# Mutating a nanobody against a bacterial ABM domain

The target is a bacterial ABM domain-containing protein: MLAVVATIKVKPGMDKEFEAVARELVAKVNANEPGCALYALHHGEAAGTYVFLERYVDQAAAEAHRAADHFKTLGRKMGEYMDGRPELLRLREVE

The starting nanobody is: DVQLVESGGGLVQPGGSLRLSCAASESIFGAYDIAWYRQGPGEQRELVAVIYTDGRTSYADSVKGRFTISRDNAKNMVYLLMSNLRPEDTAVYYCNRGRGGPWGQGTQVTVSS

A model of the two together, with the target as the first chain:
């Protein structure tokens, strides 16, 4: 499997707005991406920092996530509340 | 409300073949990735195969080389062709768009001598 750790800083005062859009994205991914084995939002250690933990069965699943209309739409909405670009860590599972 | 209905299950001997069908109430299979899952007795539901909107496919390691997922958008159908069946393939098979969506009744596949 492949994993992604996406770390996001949110603009001061925008946490609630970010969380609302991010929760909708989590629900859409879980309902519409059968190749995605894990997609969950977490608080980071620092205030205003959030982490998505993501797992995909293979490369095709990860590419399907990035191409999905719900990801493009809700990602754009989340971007309004972000302080900079997400930091991405891409990992391959040790088998 | 899109309904997915599984069919084509049955009793087969080891080494046999079956083709499962997934029918939708609406023309949706061009817009969504579709997967087959299975759940054996007392087991958790597991992913078997995925067909993506761009036509690529993914398979669980346990079924690679034996199972083939396919899509017929004109008939609004997704299929799972199962070959060289083993007793371990005994399960209720479900089709769905993702693990968070509603589940149908499934179709029973039993592989027994």
């Amino acid at each position: 499997m492949l994993a992604v750790v996406a770390t996001i800083k949110v603009k001061p005062g925008m946490d609630k707005e970010f969380e609302a859009v991010a929760r909708e994205l989590v629900a859409k991914v879980n309902a519409n991406e059968p190749g995605c084995a894990l997609y969950a939002l977490h608080h980071g250690e620092a205030a205003g920092t959030y982490v998505f933990l993501e797992r995909y069965v293979d490369q095709a699943a990860a590419e399907a996530h990035r191409a999905a209309d719900h990801f493009k739409t809700l990602g754009r909405k989340m971007g309004e509340y972000m302080d900079g670009r997400p930091e991405l860590l891409r990992l391959r599972e040790v088998e | 409300d899109v309904q997915l209905v599984e069919s084509g299950g049955g009793l087969v001997q080891p080494g046999g073949s079956l083709r499962l069908s997934c029918a939708a109430s609406e023309s949706i299979f061009g817009a969504y990735d579709i997967a087959w899952y299975r759940q054996g007795p007392g087991e958790q539901r597991e992913l078997v195969a995925v067909i993506y909107t761009d036509g690529r496919t993914s398979y669980a390691d346990s079924v690679k080389g034996r199972f083939t997922i396919s899509r017929d958008n004109a008939k609004n159908m997704v299929y799972l062709l199962m070959s060289n069946l083993r007793p371990e393939d005994t399960a209720v098979y479900y089709c769905n768009r993702g693990r968070g969506g509603p589940w149908g009744q499934g179709t029973q596949v039993t592989v027994s001598s």

Numbering runs sequentially along each chain, without an antibody scheme. Every structure and binding outcome here is computed, not measured.

The nanobody sits over the target's P34 loop and neighbouring helices. Binder D33 and A35 (CDR1) and V50 (CDR2) pack on target P34. Also in CDR2, Y52 lies against target A60, A61 and A64, R56 salt-bridges target E63, and S58 hydrogen-bonds target D58. In CDR3, R97 hydrogen-bonds target N32, R99 bonds to target N30 and the C36 and A37 backbone, and G100 pairs backbones with N30.

Each mutant is compared with the baseline, the best design so far. All mutations are in the binder.

## 1. R56→G, S58→N and G98→F

R56→G, S58→N and G98→F, placed in the baseline, shift predicted binding very unfavorably. No reliable pose emerges. Glycine cannot keep the salt bridge to target E63, asparagine alters the partner of target D58, and phenylalanine may crowd the target loop that G98 only grazes.

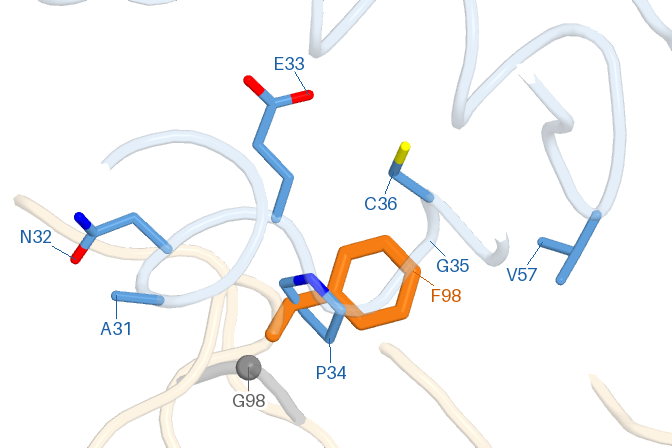
G98→F overlaid on the baseline pose near target A31, N32 and P34, with the old side chain gray, the new one orange and target residues blue. Dashes in these pictures mark polar contacts in a single prediction; the text goes by what most predictions agree on, which may be fewer bonds.

## 2. Y52→L and R99→Y

Provided Y52→L and R99→Y are present, the binder's hold is expected to loosen greatly. Its placement becomes uncertain. Leucine lacks the flat ring that covers the target's alanines, and tyrosine probably cannot reproduce arginine's hydrogen bonds to target N30, C36 and A37.

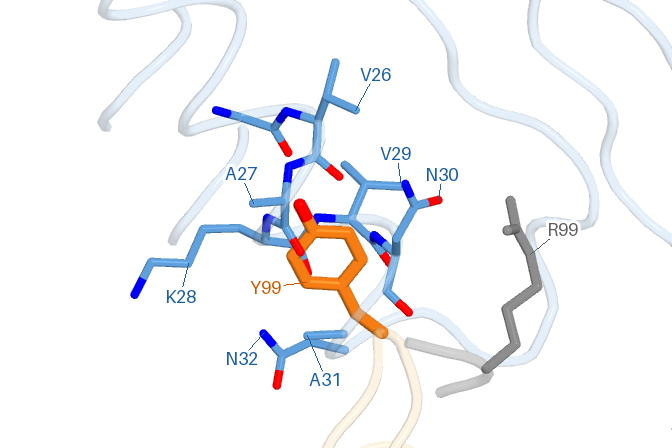
R99→Y overlaid on the baseline pose near target V29, N30 and A31.

## 3. F29→L, D33→Q and G101→A

With F29→L, D33→Q and G101→A, predicted binding is tighter than the baseline's. Binder position 29 makes no consistent contact, and Q33 rests on target P34 as aspartate did. A101 now packs on target A31, which glycine only brushed. The added methyl may help, though its effect is not isolated. All three mutations carry forward.

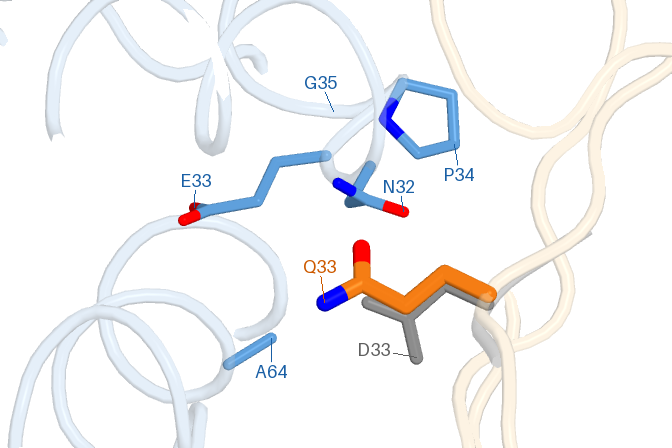
D33→Q beside target N32, E33 and P34.

## 4. R56→G and A101→L

It would seem that R56→G and A101→L leave predicted affinity far lower. The mutant finds no dependable pose. The bridge to target E63 is again impossible, and leucine may be too large where alanine meets target A31.

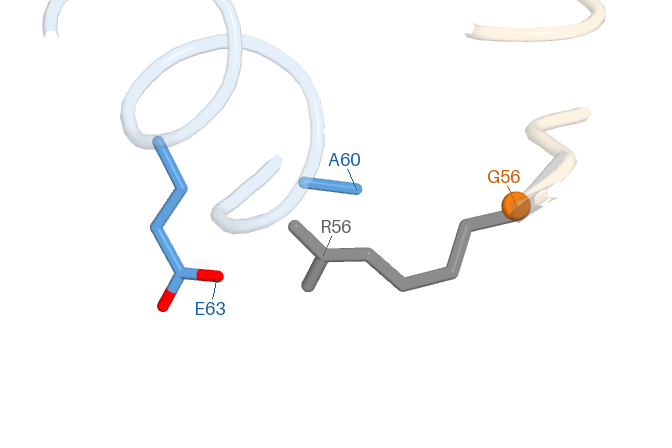
R56→G overlaid on the baseline pose beside target A60 and E63.

## 5. Q33→D and I34→L

For Q33→D and I34→L, computed affinity is higher. Binder D33 still packs on target P34, and L34 skims it as isoleucine did, so the contacts do not explain the gain. Restoring aspartate does suggest that glutamine was not essential to the earlier improvement. This mutant becomes the baseline.

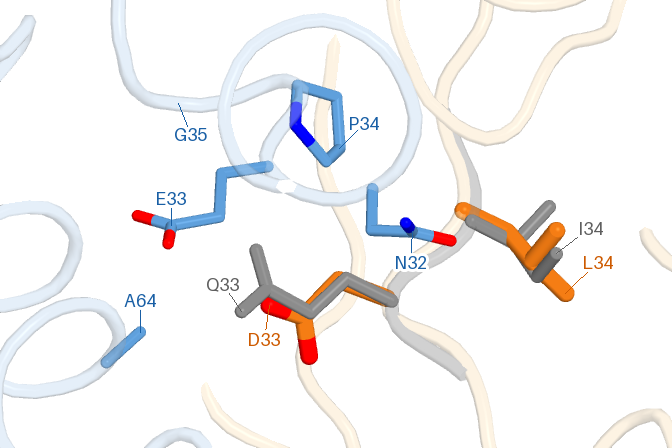
Q33→D and I34→L near target E33, P34 and G35.

## 6. D33→W, Y52→L and G98→Y

After D33→W, Y52→L and G98→Y, modelled binding is much worse than the baseline's. No pose is trustworthy. Two bulky rings arrive near target P34, where they may not fit, while the ring covering target A60, A61 and A64 is removed.

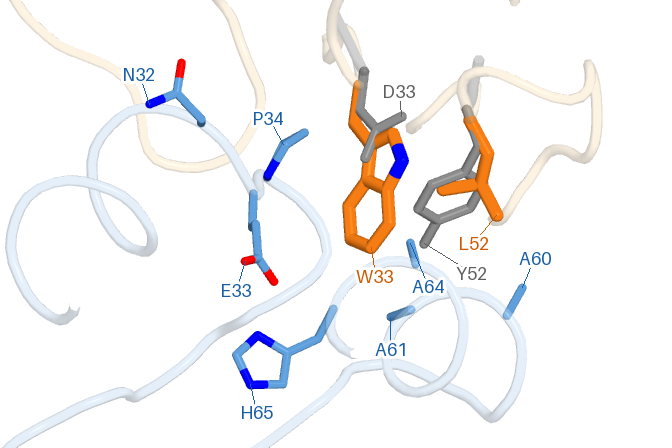
D33→W and Y52→L overlaid on the baseline pose near target P34, A60 and A64.

## 7. R56→K and G98→S

Introducing R56→K and G98→S shifts predicted binding sharply for the worse. K56 keeps the salt bridge to target E63 but loses the packing on A60. S98 hydrogen-bonds the backbone of target N30 and A31 and packs on A31 and N32. Meanwhile binder R99 loses its bonds to target N30 and A37. Even a small side chain at 98 may therefore displace a valuable neighbour.

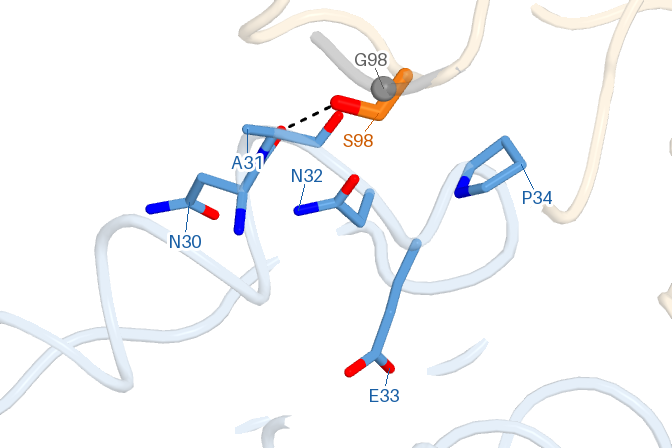
G98→S beside target N30, A31 and N32.

## 8. D33→Q, T53→I, R97→K and G100→N

Given D33→Q, T53→I, R97→K and G100→N, the binder's grip is predicted to tighten. Q33 reaches target E33 as well as P34, while position 53 still has no stable contact. K97 preserves the hydrogen bonds arginine makes in the baseline, to target N32 and the A31 backbone. N100 keeps the backbone pairing with target N30 and adds packing against it.

Elsewhere, binder framework residue L47 gains packing on target P34 and R56 on target E63, while binder A101 eases away from target A31. Broader packing plausibly explains the gain, but no single mutation can be credited. All four join the baseline.

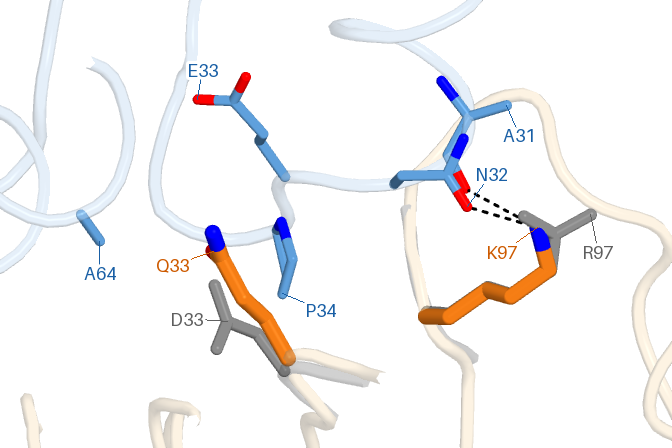
R97→K and D33→Q near target A31, N32, E33 and P34.

## 9. Q33→P, Y52→K, R99→M and N100→G

With Q33→P, Y52→K, R99→M and N100→G, predicted binding is far looser, and the binder has no clear placement. Proline may distort CDR1, and lysine brings charge to the target's nonpolar alanines. Methionine lacks arginine's hydrogen-bond donors, while glycine gives up the packing on target N30.

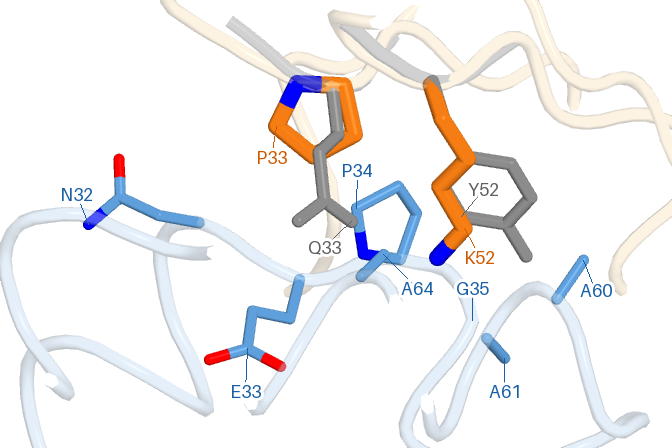
Y52→K and Q33→P overlaid on the baseline pose near target P34, A60 and A64.

## 10. R56→Y, K97→L, R99→S and N100→H

R56→Y, K97→L, R99→S and N100→H appear to leave computed affinity much lower. The pose is unresolved. Three long, positively charged donors disappear together, probably costing bonds to target E63, N32 and the C36 and A37 backbone. Histidine's effect beside target N30 cannot be separated out.

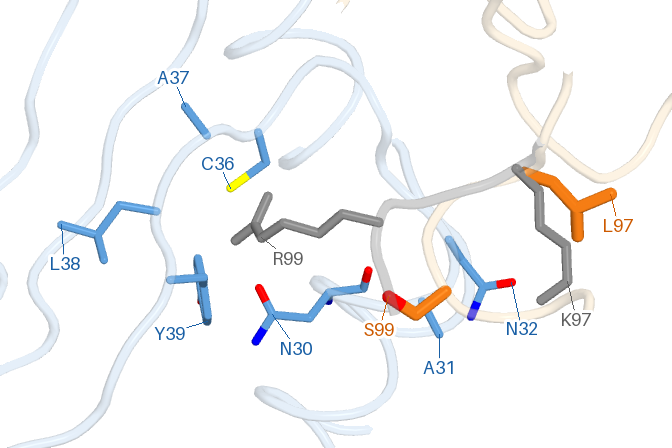
R99→S and K97→L overlaid on the baseline pose near target N30, N32, C36 and A37.

## 11. A35→I, R56→S, S58→R and K97→H

For A35→I, R56→S, S58→R and K97→H, predicted binding is far weaker, with no convincing pose. Isoleucine may crowd target P34, and serine and histidine may fall short of target E63 and N32. Arginine complements the charge of target D58, but that does not rescue this combination.

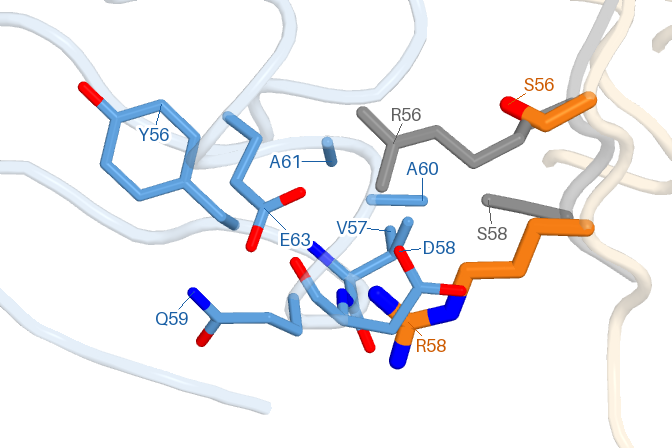
S58→R and R56→S overlaid on the baseline pose near target D58, A60 and E63.

## 12. Q33→I and A35→F

After Q33→I and A35→F, expected binding is much poorer than the baseline's. The nanobody adopts a different pose. Both positions leave target P34: I33 packs on target E80 and Y81, with a backbone hydrogen bond to E80, and F35 meets target K11 and M14. Phenylalanine may be too big for alanine's original place.

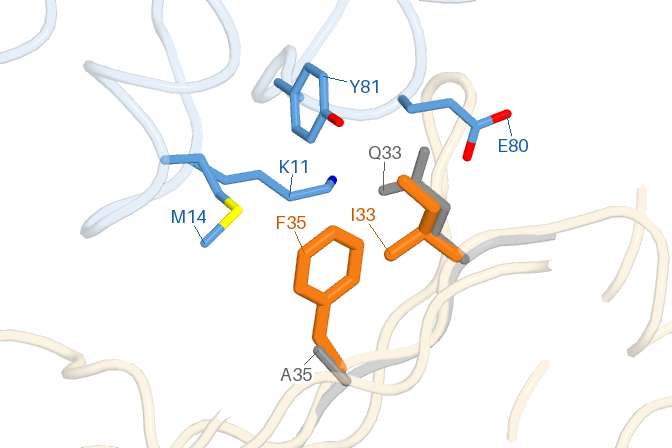
Q33→I and A35→F near target K11, M14, E80 and Y81, with the baseline binder overlaid on the mutant's pose.

## 13. Q33→D, I53→T, R56→K and N100→K

Putting Q33→D, I53→T, R56→K and N100→K into the baseline shifts modelled binding strongly downward. D33 touches target P34 but not E33, T53 stays clear, and binder L47 loses P34. K56 bridges target E63 without arginine's packing. K100 packs on target N30 and A31 but loses the backbone pairing. Since D33 and T53 served in earlier baselines, the lysines are the likelier cause.

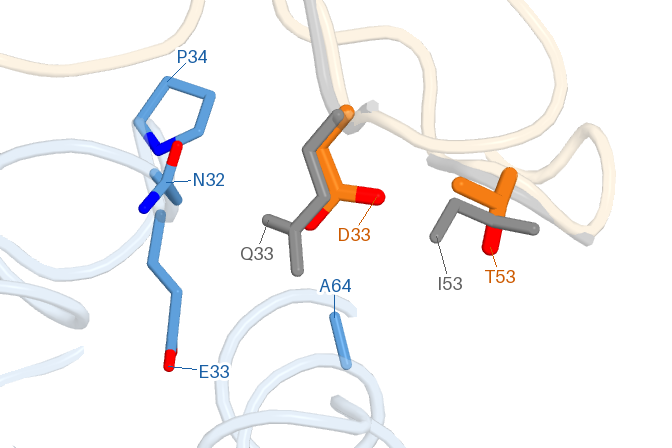
Q33→D and I53→T, with target N32, E33, P34 and A64.

## 14. R56→Y, R99→G and N100→L

With R56→Y, R99→G and N100→L present, the predicted hold slackens greatly. No pose can be relied on. Tyrosine offers target E63 no positive charge, glycine has no side chain to reach target C36 and A37, and leucine sets a nonpolar group beside target N30.

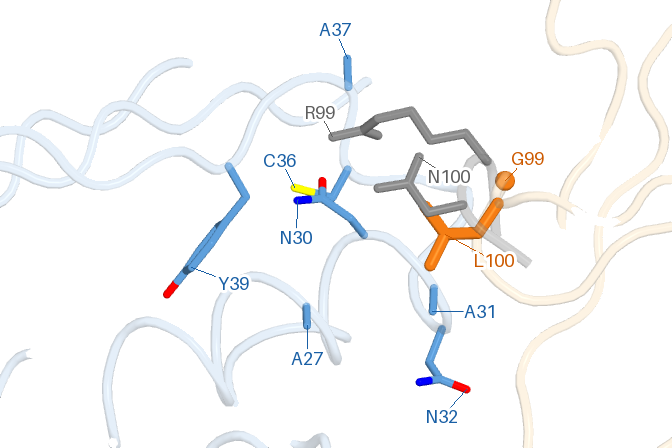
R99→G and N100→L overlaid on the baseline pose near target N30, C36 and A37.

## 15. Q33→Y and A101→G

Q33→Y and A101→G together give far looser predicted binding, without a settled pose. Binder A101 now only grazes target A31, and the starting design docks with glycine there. Suspicion thus falls mainly on tyrosine, whose ring may crowd target E33 and P34.

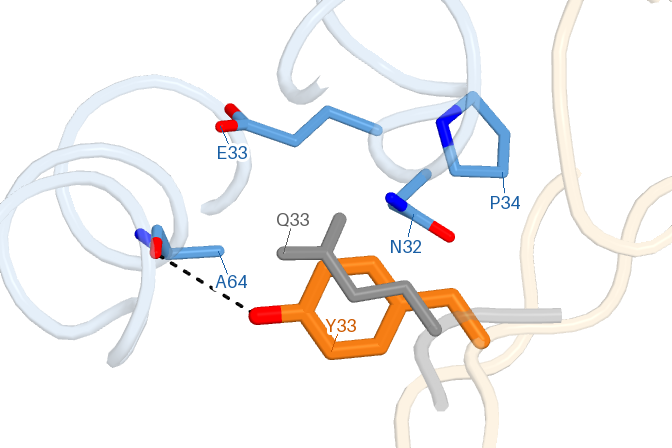
Q33→Y beside target N32, E33 and P34.

## 16. L34→I, S58→D and G98→H

It would seem that L34→I, S58→D and G98→H leave predicted affinity much lower. Docking is again uncertain. Isoleucine merely restores the starting residue, but the new aspartate would face the like charge of target D58, and histidine may crowd the stretch from target N30 to P34.

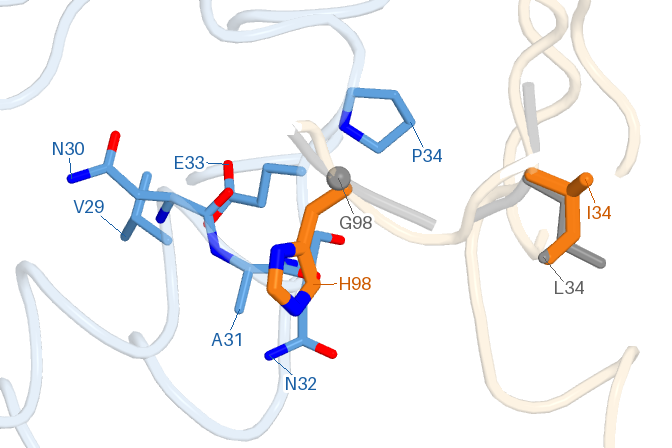
G98→H and L34→I overlaid on the baseline pose near target N30, N32 and P34.

## What this target wants

The best design is mutant 8: DVQLVESGGGLVQPGGSLRLSCAASESILGAYQLAWYRQGPGEQRELVAVIYIDGRTSYADSVKGRFTISRDNAKNMVYLLMSNLRPEDTAVYYCNKGRNAPWGQGTQVTVSS

It carries F29→L, D33→Q, I34→L, T53→I, R97→K, G100→N and G101→A. Its interface is confidently modelled, and its predicted binding is far better than the starting design's.

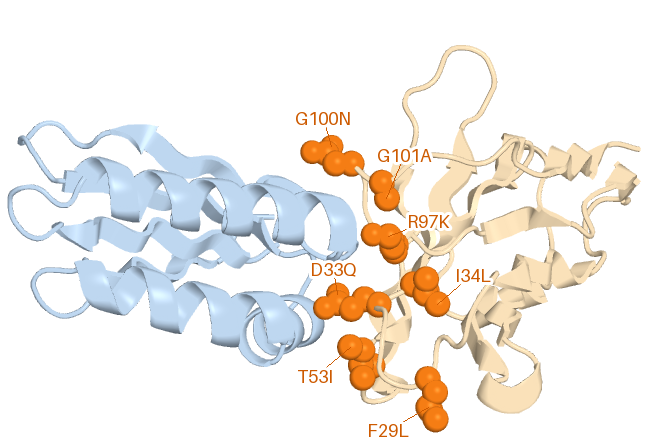
The final complex, with the target pale blue, the binder pale orange and side chains that differ from the start as orange spheres.

Because mutations always come in groups, each preference is an inference. Around target P34, the predictions favor glutamine or aspartate at binder position 33 and a small alanine at 35, supported by L47 and V50. In CDR2, they favor the ring of Y52 on the target's alanines, R56 for both charge and packing at target E63, and a small, neutral S58 facing target D58.

In CDR3, they favor lysine or arginine at 97 to bond with target N32, glycine at 98, and R99 to reach target N30, C36 and A37. Position 100 appears to suit asparagine or glycine, both of which keep the backbone pairing with target N30, and 101 is best kept small.

The predictions argue against bulky rings at binder positions 33 and 35, any side chain at 98, and negative charge opposite target D58. Every mutant that replaces Y52, R56 or R99 is predicted to bind far worse, even when lysine preserves the charge at 56.